# Side-chain swaps in an antibody Fv directed at a DUF3303 protein

The target was a DUF3303 domain-containing protein from Candidatus Lokiarchaeota: MVKIMMVAKFPPHKLNELIKNYMSTDKPAYPDFLKKVEHWAAQVIDDKHKTYAVYECPDDKVLESMAALSKRFIYYASVEGYTFKMELLTEADAAIKYMLEK

The starting Fv, numbered sequentially along each chain, was: VH: EVQLVESGGALVQPGRSLRLSCAASGFTISKSDVHWVRQAPGKGLEWVSGIYKVGGMIGYADSVKGRFTISRDNAKNSLYLQVNSLRAEDTALYYCVKGAEYDPKGRAVVGTFLYWGQGTLVTVSS VL: DIVMTQFPLSLPVTPGEPASISCRSSQSVVDSKGNTYLDWYLQKPGQSPQLLIYLASTRASGVPDRFSGSGSGTDFTLKISRVEAEDVGVYYCMQNWEQNTFGQGTRLEIK

Co-folded model of the target and the binder:
Amino acid sequence: MVKIMMVAKFPPHKLNELIKNYMSTDKPAYPDFLKKVEHWAAQVIDDKHKTYAVYECPDDKVLESMAALSKRFIYYASVEGYTFKMELLTEADAAIKYMLEK
Amino acid sequence: EVQLVESGGALVQPGRSLRLSCAASGFTISKSDVHWVRQAPGKGLEWVSGIYKVGGMIGYADSVKGRFTISRDNAKNSLYLQVNSLRAEDTALYYCVKGAEYDPKGRAVVGTFLYWGQGTLVTVSS
Amino acid sequence: DIVMTQFPLSLPVTPGEPASISCRSSQSVVDSKGNTYLDWYLQKPGQSPQLLIYLASTRASGVPDRFSGSGSGTDFTLKISRVEAEDVGVYYCMQNWEQNTFGQGTRLEIK
């Protein structure tokens, strides 16, 4: 299983518009193998709402999952000032072990 | 039957704090948009803060950011507003409000205020 | 922030006659699909506000058809085709496109 983190930021005054987009039937659907496993909102320090969502997918579905997430989050980015990042996650001990082997 | 009953309003000096409460019945607070709206005596309405069903996201009006904190207790089906560093301009009747999510035609109507409580009065004077 | 401005601030009306209240927003409150995020509320004397109109022109459940809302973009109107004594109170427009801001209110009175 592979984990993908989506980090999004948007202006606080855009909250109603963003929620309307989340509730819209125009929102791109996720494939069945892509599961949101974590969803967190940071209450804003730097004048922006910030959200974190972690998704999980099978190893052989990473590219399709990244494409689906991109499509969904580009739809949200129609809200002025909305930005997002996509990060593939590696378990920290596994990443450290790989670096030390070379 | 949807009901919203506010409490905790009082007469306080500037710089003090209060905790306002709203007991909700007839709906599940964690599954609804819920808001605080205030009205200064003889004045108009001002949205203060809300917790949205979608993602539990929280909004604040600029006039209260950093001083007020909205929260809910799902077990008690209650909404709260912690009001800190109170100023004279915070004097108002504070309404608890249930928002609408969808209309009968399935349109998203986030930000529309459907049910209102009776309000609880906060008076800030020296 | 979007500023909402109402006209008139006070509106004396003879029962049975029409009434019209205007609301102007400092920015458009319309989405790309043409939905207009403008509500009207009535606060009767001694009562909490109640929703009359949402999405500029849609009556809330139980609101009489003598109430109608119109407008788009930045200019909005609430009309009462035939004022009744129970219509007395303060009328507020509110936008919910960017956060929520209310107009200053229009007091409707029977003369």
């Amino acid at each position: 299983m592979v984990k993908i983190m989506m980090v999004a930021k948007f202006p606080p005054h855009k909250l109603n518009e963003l929620i309307k987009n989340y509730m819209s039937t125009d929102k791109p659907a996720y494939p069945d193998f892509l599961k949101k496993v974590e969803h967190w909102a940071a209450q804003v320090i730097d004048d922006k709402h910030k959200t974190y969502a972690v998704y999980e997918c099978p190893d052989d579905k990473v590219l399709e999952s990244m494409a689906a997430l991109s499509k969904r989050f580009i739809y949200y980015a129609s809200v002025e000032g909305y930005t997002f990042k996509m990060e593939l996650l590696t378990e920290a001990d596994a990443a450290i072990k790989y670096m030390l082997e070379k | 039957e949807v009901q919203l009953v506010e409490s905790g309003g009082a007469l306080v000096q500037p710089g003090r704090s209060l905790r306002l409460s709203c007991a909700a019945s007839g709906f599940t607070i964690s599954k609804s948009d819920v808001h605080w709206v205030r009205q200064a005596p003889g004045k108009g309405l001002e949205w203060v803060s809300g917790i949205y069903k979608v993602g539990g996201m929280i909004g604040y009006a600029d006039s209260v950011k950093g001083r007020f904190t909205i929260s809910r207790d799902n077990a008690k089906n209650s909404l709260y507003l912690q009001v800190n560093s109170l100023r004279a301009e915070d004097t108002a009747l504070y309404y608890c409000v249930k928002g609408a999510e969808y209309d009968p035609k399935g349109r998203a109507v986030v930000g529309t205020f459907l049910y209102w409580g009776q309000g609880t009065l906060v008076t800030v004077s020296s | 922030d979007i500023v909402m401005t109402q006209f008139p601030l006070s509106l004396p009306v003879t029962p049975g006659e029409p009434a019209s209240i205007s609301c102007r927003s400092s920015q458009s409150v319309v989405d790309s699909k043409g939905n207009t995020y403008l509500d009207w509320y009535l606060q009767k004397p001694g009562q909490s506000p109640q929703l009359l109109i949402y999405l500029a022109s849609t009556r809330a459940s139980g609101v009489p058809d003598r109430f109608s809302g119109s407008g788009s973009g930045t200019d909005f109107t609430l009309k009462i085709s035939r004022v009744e004594a129970e219509d007395v109170g303060v009328y507020y427009c509110m936008q919910n496109w960017e956060q929520n801001t209310f107009g200053q209110g229009t007091r409707l009175e029977i003369k």

All structures and binding outcomes described here were predicted by computation, and none was measured.

## The heavy-chain CDR-H2 and CDR-H3 loops

The first trial swapped heavy-chain Ile58 to Thr, which kept predicted affinity about level with the starting design, the initial baseline. In CDR-H2, isoleucine had rested against target Gln43 and made a backbone hydrogen bond to target His49. Threonine kept the Gln43 contact and hydrogen-bonded to that residue instead of His49, apparently an even exchange.

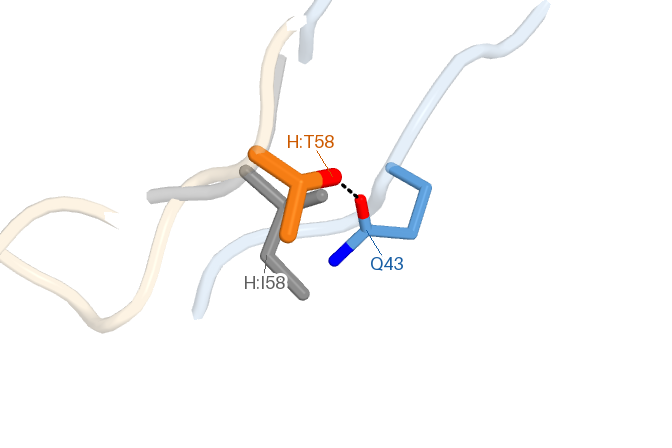
Heavy-chain Ile58 to Thr beside target Gln43, with the old side chain gray, the new one orange and the target blue. Here and below, any dashes link polar atoms that lie close in one sampled model; the text counts only contacts that most of the models share.

Swapping heavy-chain Ile58 to Pro seemed unfavorable to modelled binding. The contacts with target Gln43 and His49 survived, and heavy-chain Met57 gained one with target Ala41, so the contacts did not explain the decline. Proline's ring restricts the backbone and may have strained this segment.

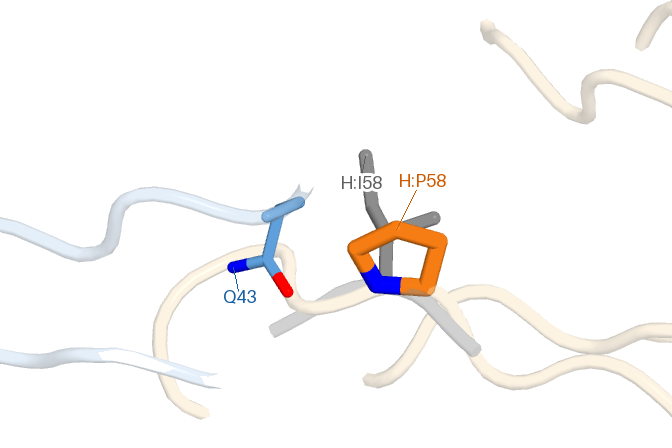
Heavy-chain Ile58 to Pro beside target Gln43.

Relative to the baseline, heavy-chain Tyr102 to Trp made the predicted interaction neither stronger nor weaker. Both rings lay against target Met23 from CDR-H3, but only tyrosine hydrogen-bonded to its backbone. That bond appeared dispensable while an aromatic ring still covered the methionine.

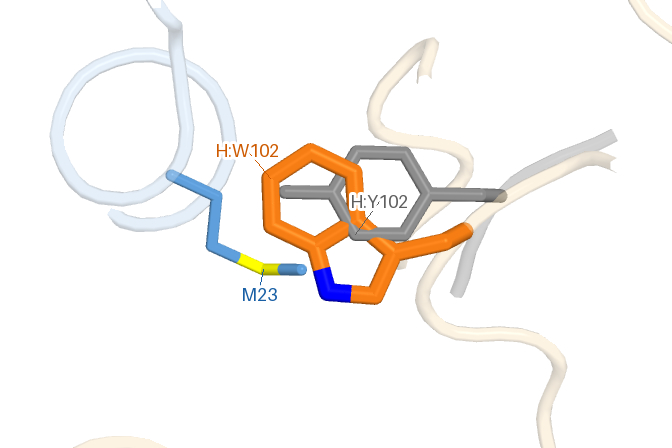
Heavy-chain Tyr102 to Trp beside target Met23.

With heavy-chain Gly55 swapped to Leu, computed binding rose, and this variant became the baseline. Glycine, lacking a side chain, had made no lasting target contact, whereas leucine reached from CDR-H2 to the target strand residues His39, Trp40 and Ala41. Covering this surface with a hydrophobic group probably outweighed the contacts lost between heavy-chain Val54 and target Met23, and between heavy-chain Ile58 and target Gln43.

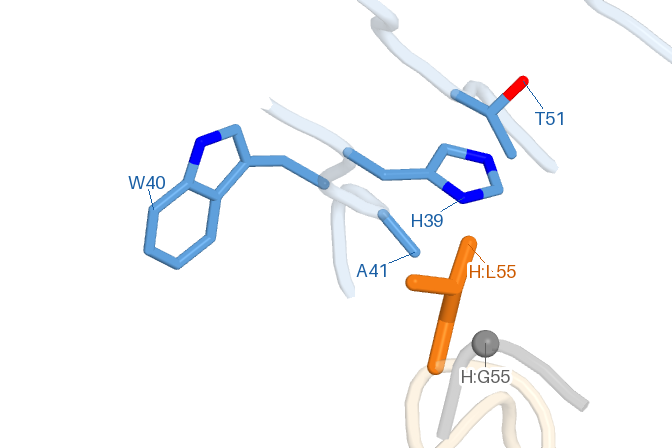
Heavy-chain Gly55 to Leu with target His39, Trp40, Ala41 and Thr51.

## The light-chain loops and the polar face of the helix

For light-chain Glu98 to Asn, in CDR-L3, predicted binding was steady. Glutamate had formed a salt bridge with target Lys14 but also sat near the like-charged target Glu17. Neutral asparagine only grazed target His13 and Lys14, so losing an attraction and a repulsion together may have had little net effect.

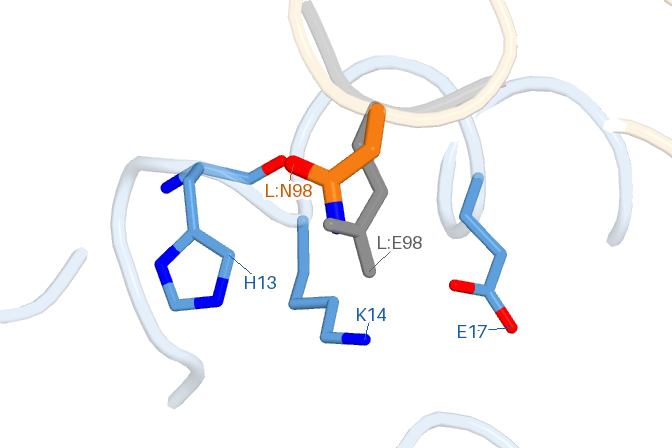
Light-chain Glu98 to Asn with target His13, Lys14 and Glu17.

The light-chain Tyr37 to Trp variant was predicted to bind about as well as the baseline. Tyrosine in CDR-L1 had leaned on target Lys20, and the larger indole also met target Asn16 and Glu17. Target Lys20 gained a salt bridge with light-chain Asp31 but lost its hydrogen bond to the light-chain Asn96 backbone. The wider footprint brought no evident advantage, and tyrosine was retained.

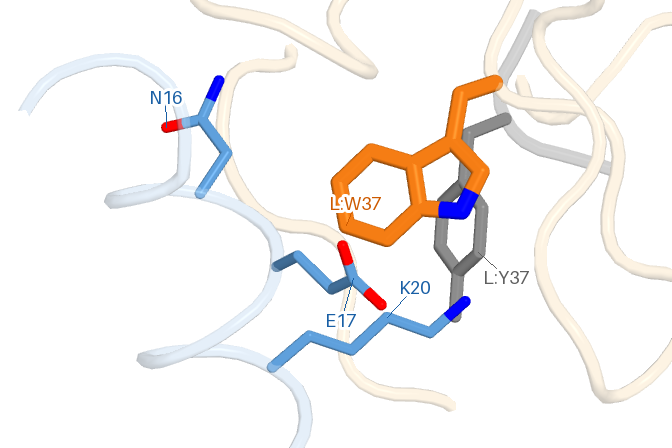
Light-chain Tyr37 to Trp with target Asn16, Glu17 and Lys20.

Swapping light-chain Asn100 to Lys lowered the expected affinity. Both residues hydrogen-bonded from CDR-L3 to target Asn16, but with lysine, Asn16 lost its contact with heavy-chain Val110 and its bond to the light-chain Gln99 backbone. A long, charged side chain may have fitted poorly where the two chains converged on this residue.

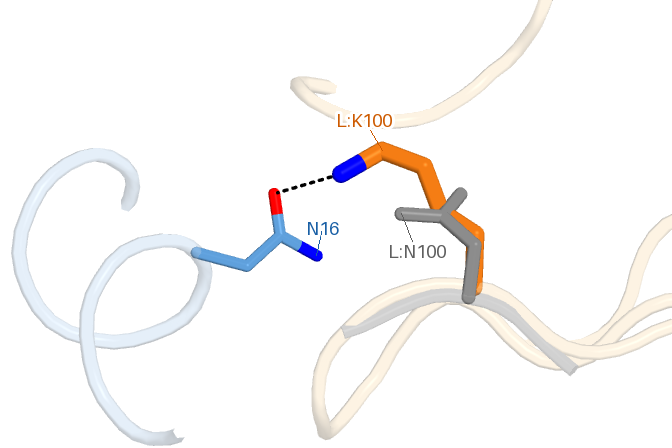
Light-chain Asn100 to Lys beside target Asn16.

Light-chain Lys33 to His, in CDR-L1, appeared inconsequential for predicted binding. Lysine's salt bridge with target Asp26 gave way to a hydrogen bond, and histidine stayed in contact with the aspartate. A polar partner seemed sufficient for this target loop residue.

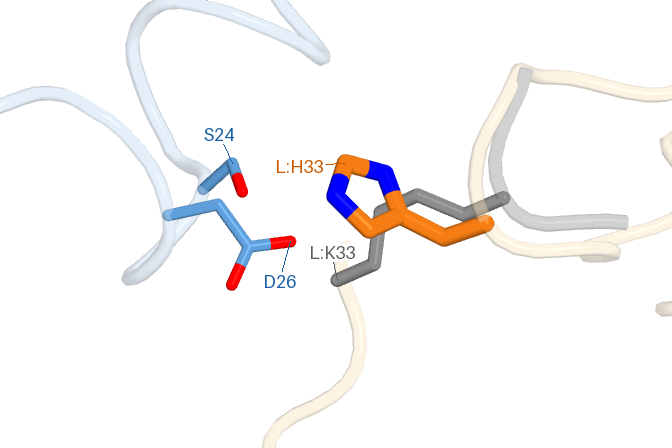
Light-chain Lys33 to His with target Ser24 and Asp26.

## Where CDR-H3 and CDR-L3 meet

Compared with the baseline, heavy-chain Val110 to Ala left the modelled interaction about as strong. Alanine no longer reached target Asn16, but still touched target Ile19 and kept the backbone hydrogen bond to target Lys20. Because such a bond needs no particular side chain, it may account for the tolerance.

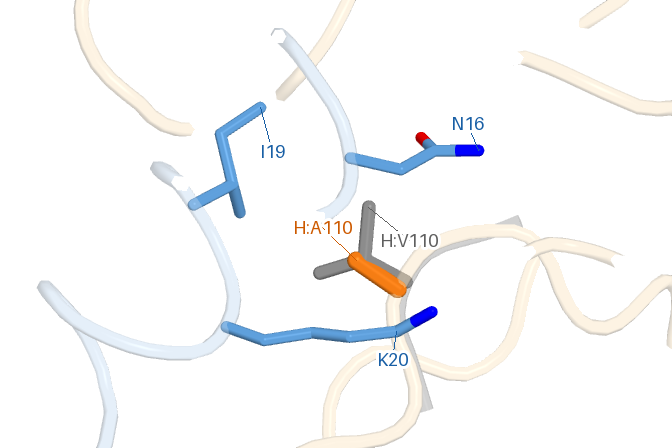
Heavy-chain Val110 to Ala with target Asn16, Ile19 and Lys20.

Given the swap of light-chain Asn100 to Ser, computed binding stayed level. The shorter serine merely brushed target Asn16, which lost its hydrogen bonds to this position and to the light-chain Asn96 and Gln99 backbones. A new bond between the backbones of light-chain Trp97 and target Glu17 may have compensated. Since serine also sacrificed the Gln99 bond, lysine's earlier penalty more plausibly reflected bulk or charge.

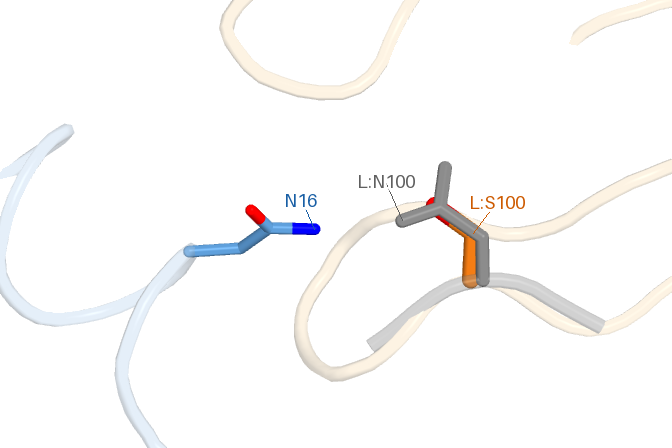
Light-chain Asn100 to Ser beside target Asn16.

## CDR-H2 along the helix and strands

For heavy-chain Ile58 to Lys, predicted binding was essentially unchanged. In the baseline carrying heavy-chain Leu55, isoleucine made only glancing contact with target Leu15, Gln43 and His49, and lysine did likewise. The position was probably peripheral enough to accommodate a charge.

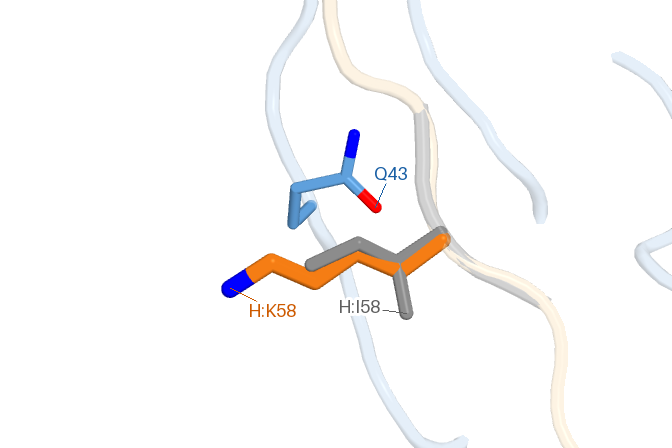
Heavy-chain Ile58 to Lys beside target Gln43.

The heavy-chain Val54 to Tyr variant was predicted to be a better binder than the baseline, and replaced it. Valine had contacted target Ile19 and Tyr22 on the helix. Tyrosine kept both and extended to target Leu18 and the strand residue His39. Nearby, heavy-chain Met57 left target Ile19 and gained target Ala41, His49 and Thr51. The larger ring probably filled space between helix and strand, and the altered methionine contacts may also have helped.

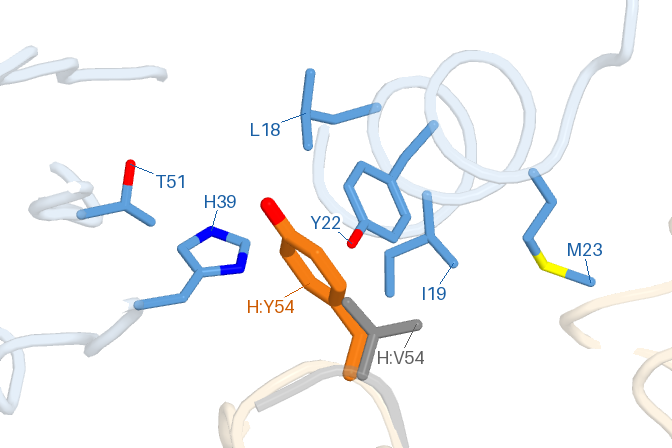
Heavy-chain Val54 to Tyr with target Leu18, Ile19, Tyr22 and His39.

## CDR-L3, the CDR1 loops and CDR-H3

Swapping light-chain Glu98 to Asp kept computed affinity about the same. The shorter acid gave up the salt bridge with target Lys14 and settled against target His13, whose backbone gained a hydrogen bond with that of light-chain Gln99. As with asparagine, the salt bridge appeared replaceable.

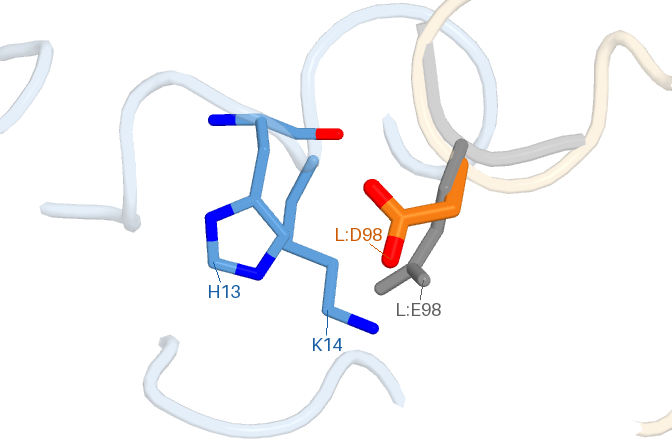
Light-chain Glu98 to Asp with target His13 and Lys14.

Heavy-chain Ile29 to Val seemed to have no consequence for modelled binding. Neither residue made a persistent target contact from this CDR-H1 position, so the slightly smaller side chain presumably left the interface undisturbed.

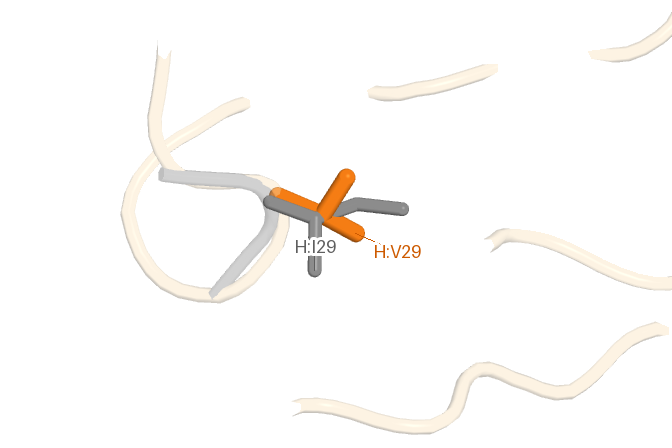
Heavy-chain Ile29 to Val, with no target residue close enough to be drawn.

Relative to the baseline, light-chain Tyr37 to Lys made the predicted interaction far weaker. Lysine formed a salt bridge with target Glu17, but the ring's contact with target Lys20 disappeared, and light-chain Asp31 now lay near the like-charged Glu17. Heavy-chain Tyr54 also lost target Leu18, and heavy-chain Met57 lost target His49 and Thr51. Because tryptophan had been tolerated, this site probably preferred an aromatic surface against Lys20 to another positive charge.

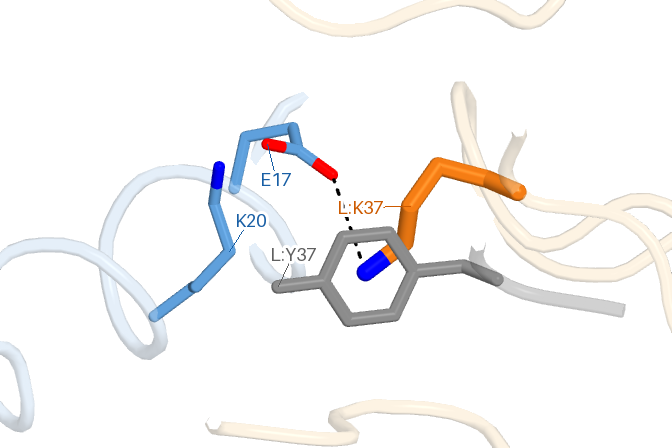
Light-chain Tyr37 to Lys with target Glu17 and Lys20.

With heavy-chain Glu101 swapped to Tyr, expected binding stayed level, and the baseline was kept. Glutamate in CDR-H3 had scarcely reached target Met23, whereas tyrosine lay against it. Neighbouring loop residues already covered that methionine, which may explain why another ring added little.

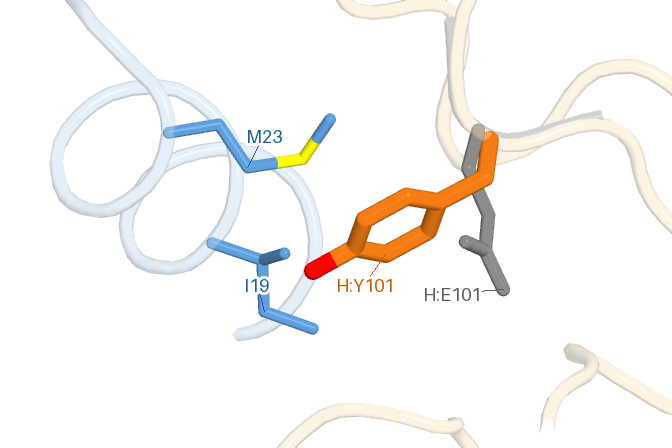
Heavy-chain Glu101 to Tyr with target Ile19 and Met23.

## The interface as a whole

The best design carried heavy-chain Gly55 to Leu and heavy-chain Val54 to Tyr. It was predicted to bind far better than the starting Fv, although its interface was modelled with only moderate confidence.

Its sequence was: VH: EVQLVESGGALVQPGRSLRLSCAASGFTISKSDVHWVRQAPGKGLEWVSGIYKYLGMIGYADSVKGRFTISRDNAKNSLYLQVNSLRAEDTALYYCVKGAEYDPKGRAVVGTFLYWGQGTLVTVSS VL: DIVMTQFPLSLPVTPGEPASISCRSSQSVVDSKGNTYLDWYLQKPGQSPQLLIYLASTRASGVPDRFSGSGSGTDFTLKISRVEAEDVGVYYCMQNWEQNTFGQGTRLEIK

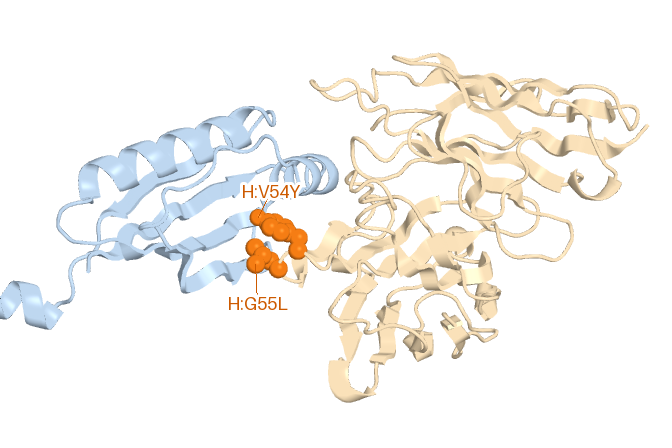
The final complex, with the target pale blue, the binder pale orange and the side chains that differ from the start as orange spheres.

The predictions favored substantial hydrophobic side chains in CDR-H2: an aromatic ring at heavy-chain position 54 spanning the target's helix and strand, and leucine at heavy-chain position 55 over target His39 to Ala41. Heavy-chain Tyr52 and Met57 completed this patch, though neither was varied. On the polar face, the predictions favored an aromatic residue at light-chain position 37 against target Lys20, and a small, neutral, polar residue at light-chain position 100 beside target Asn16. Backbone groups of CDR-H3 and CDR-L3 supplied further hydrogen bonds to this face.

The salt bridges to target Lys14 and Asp26 appeared replaceable, and extra bulk around target Met23 brought no computed gain. The swaps to avoid, on these predictions, were proline at heavy-chain position 58, lysine at light-chain position 100 and, above all, lysine at light-chain position 37.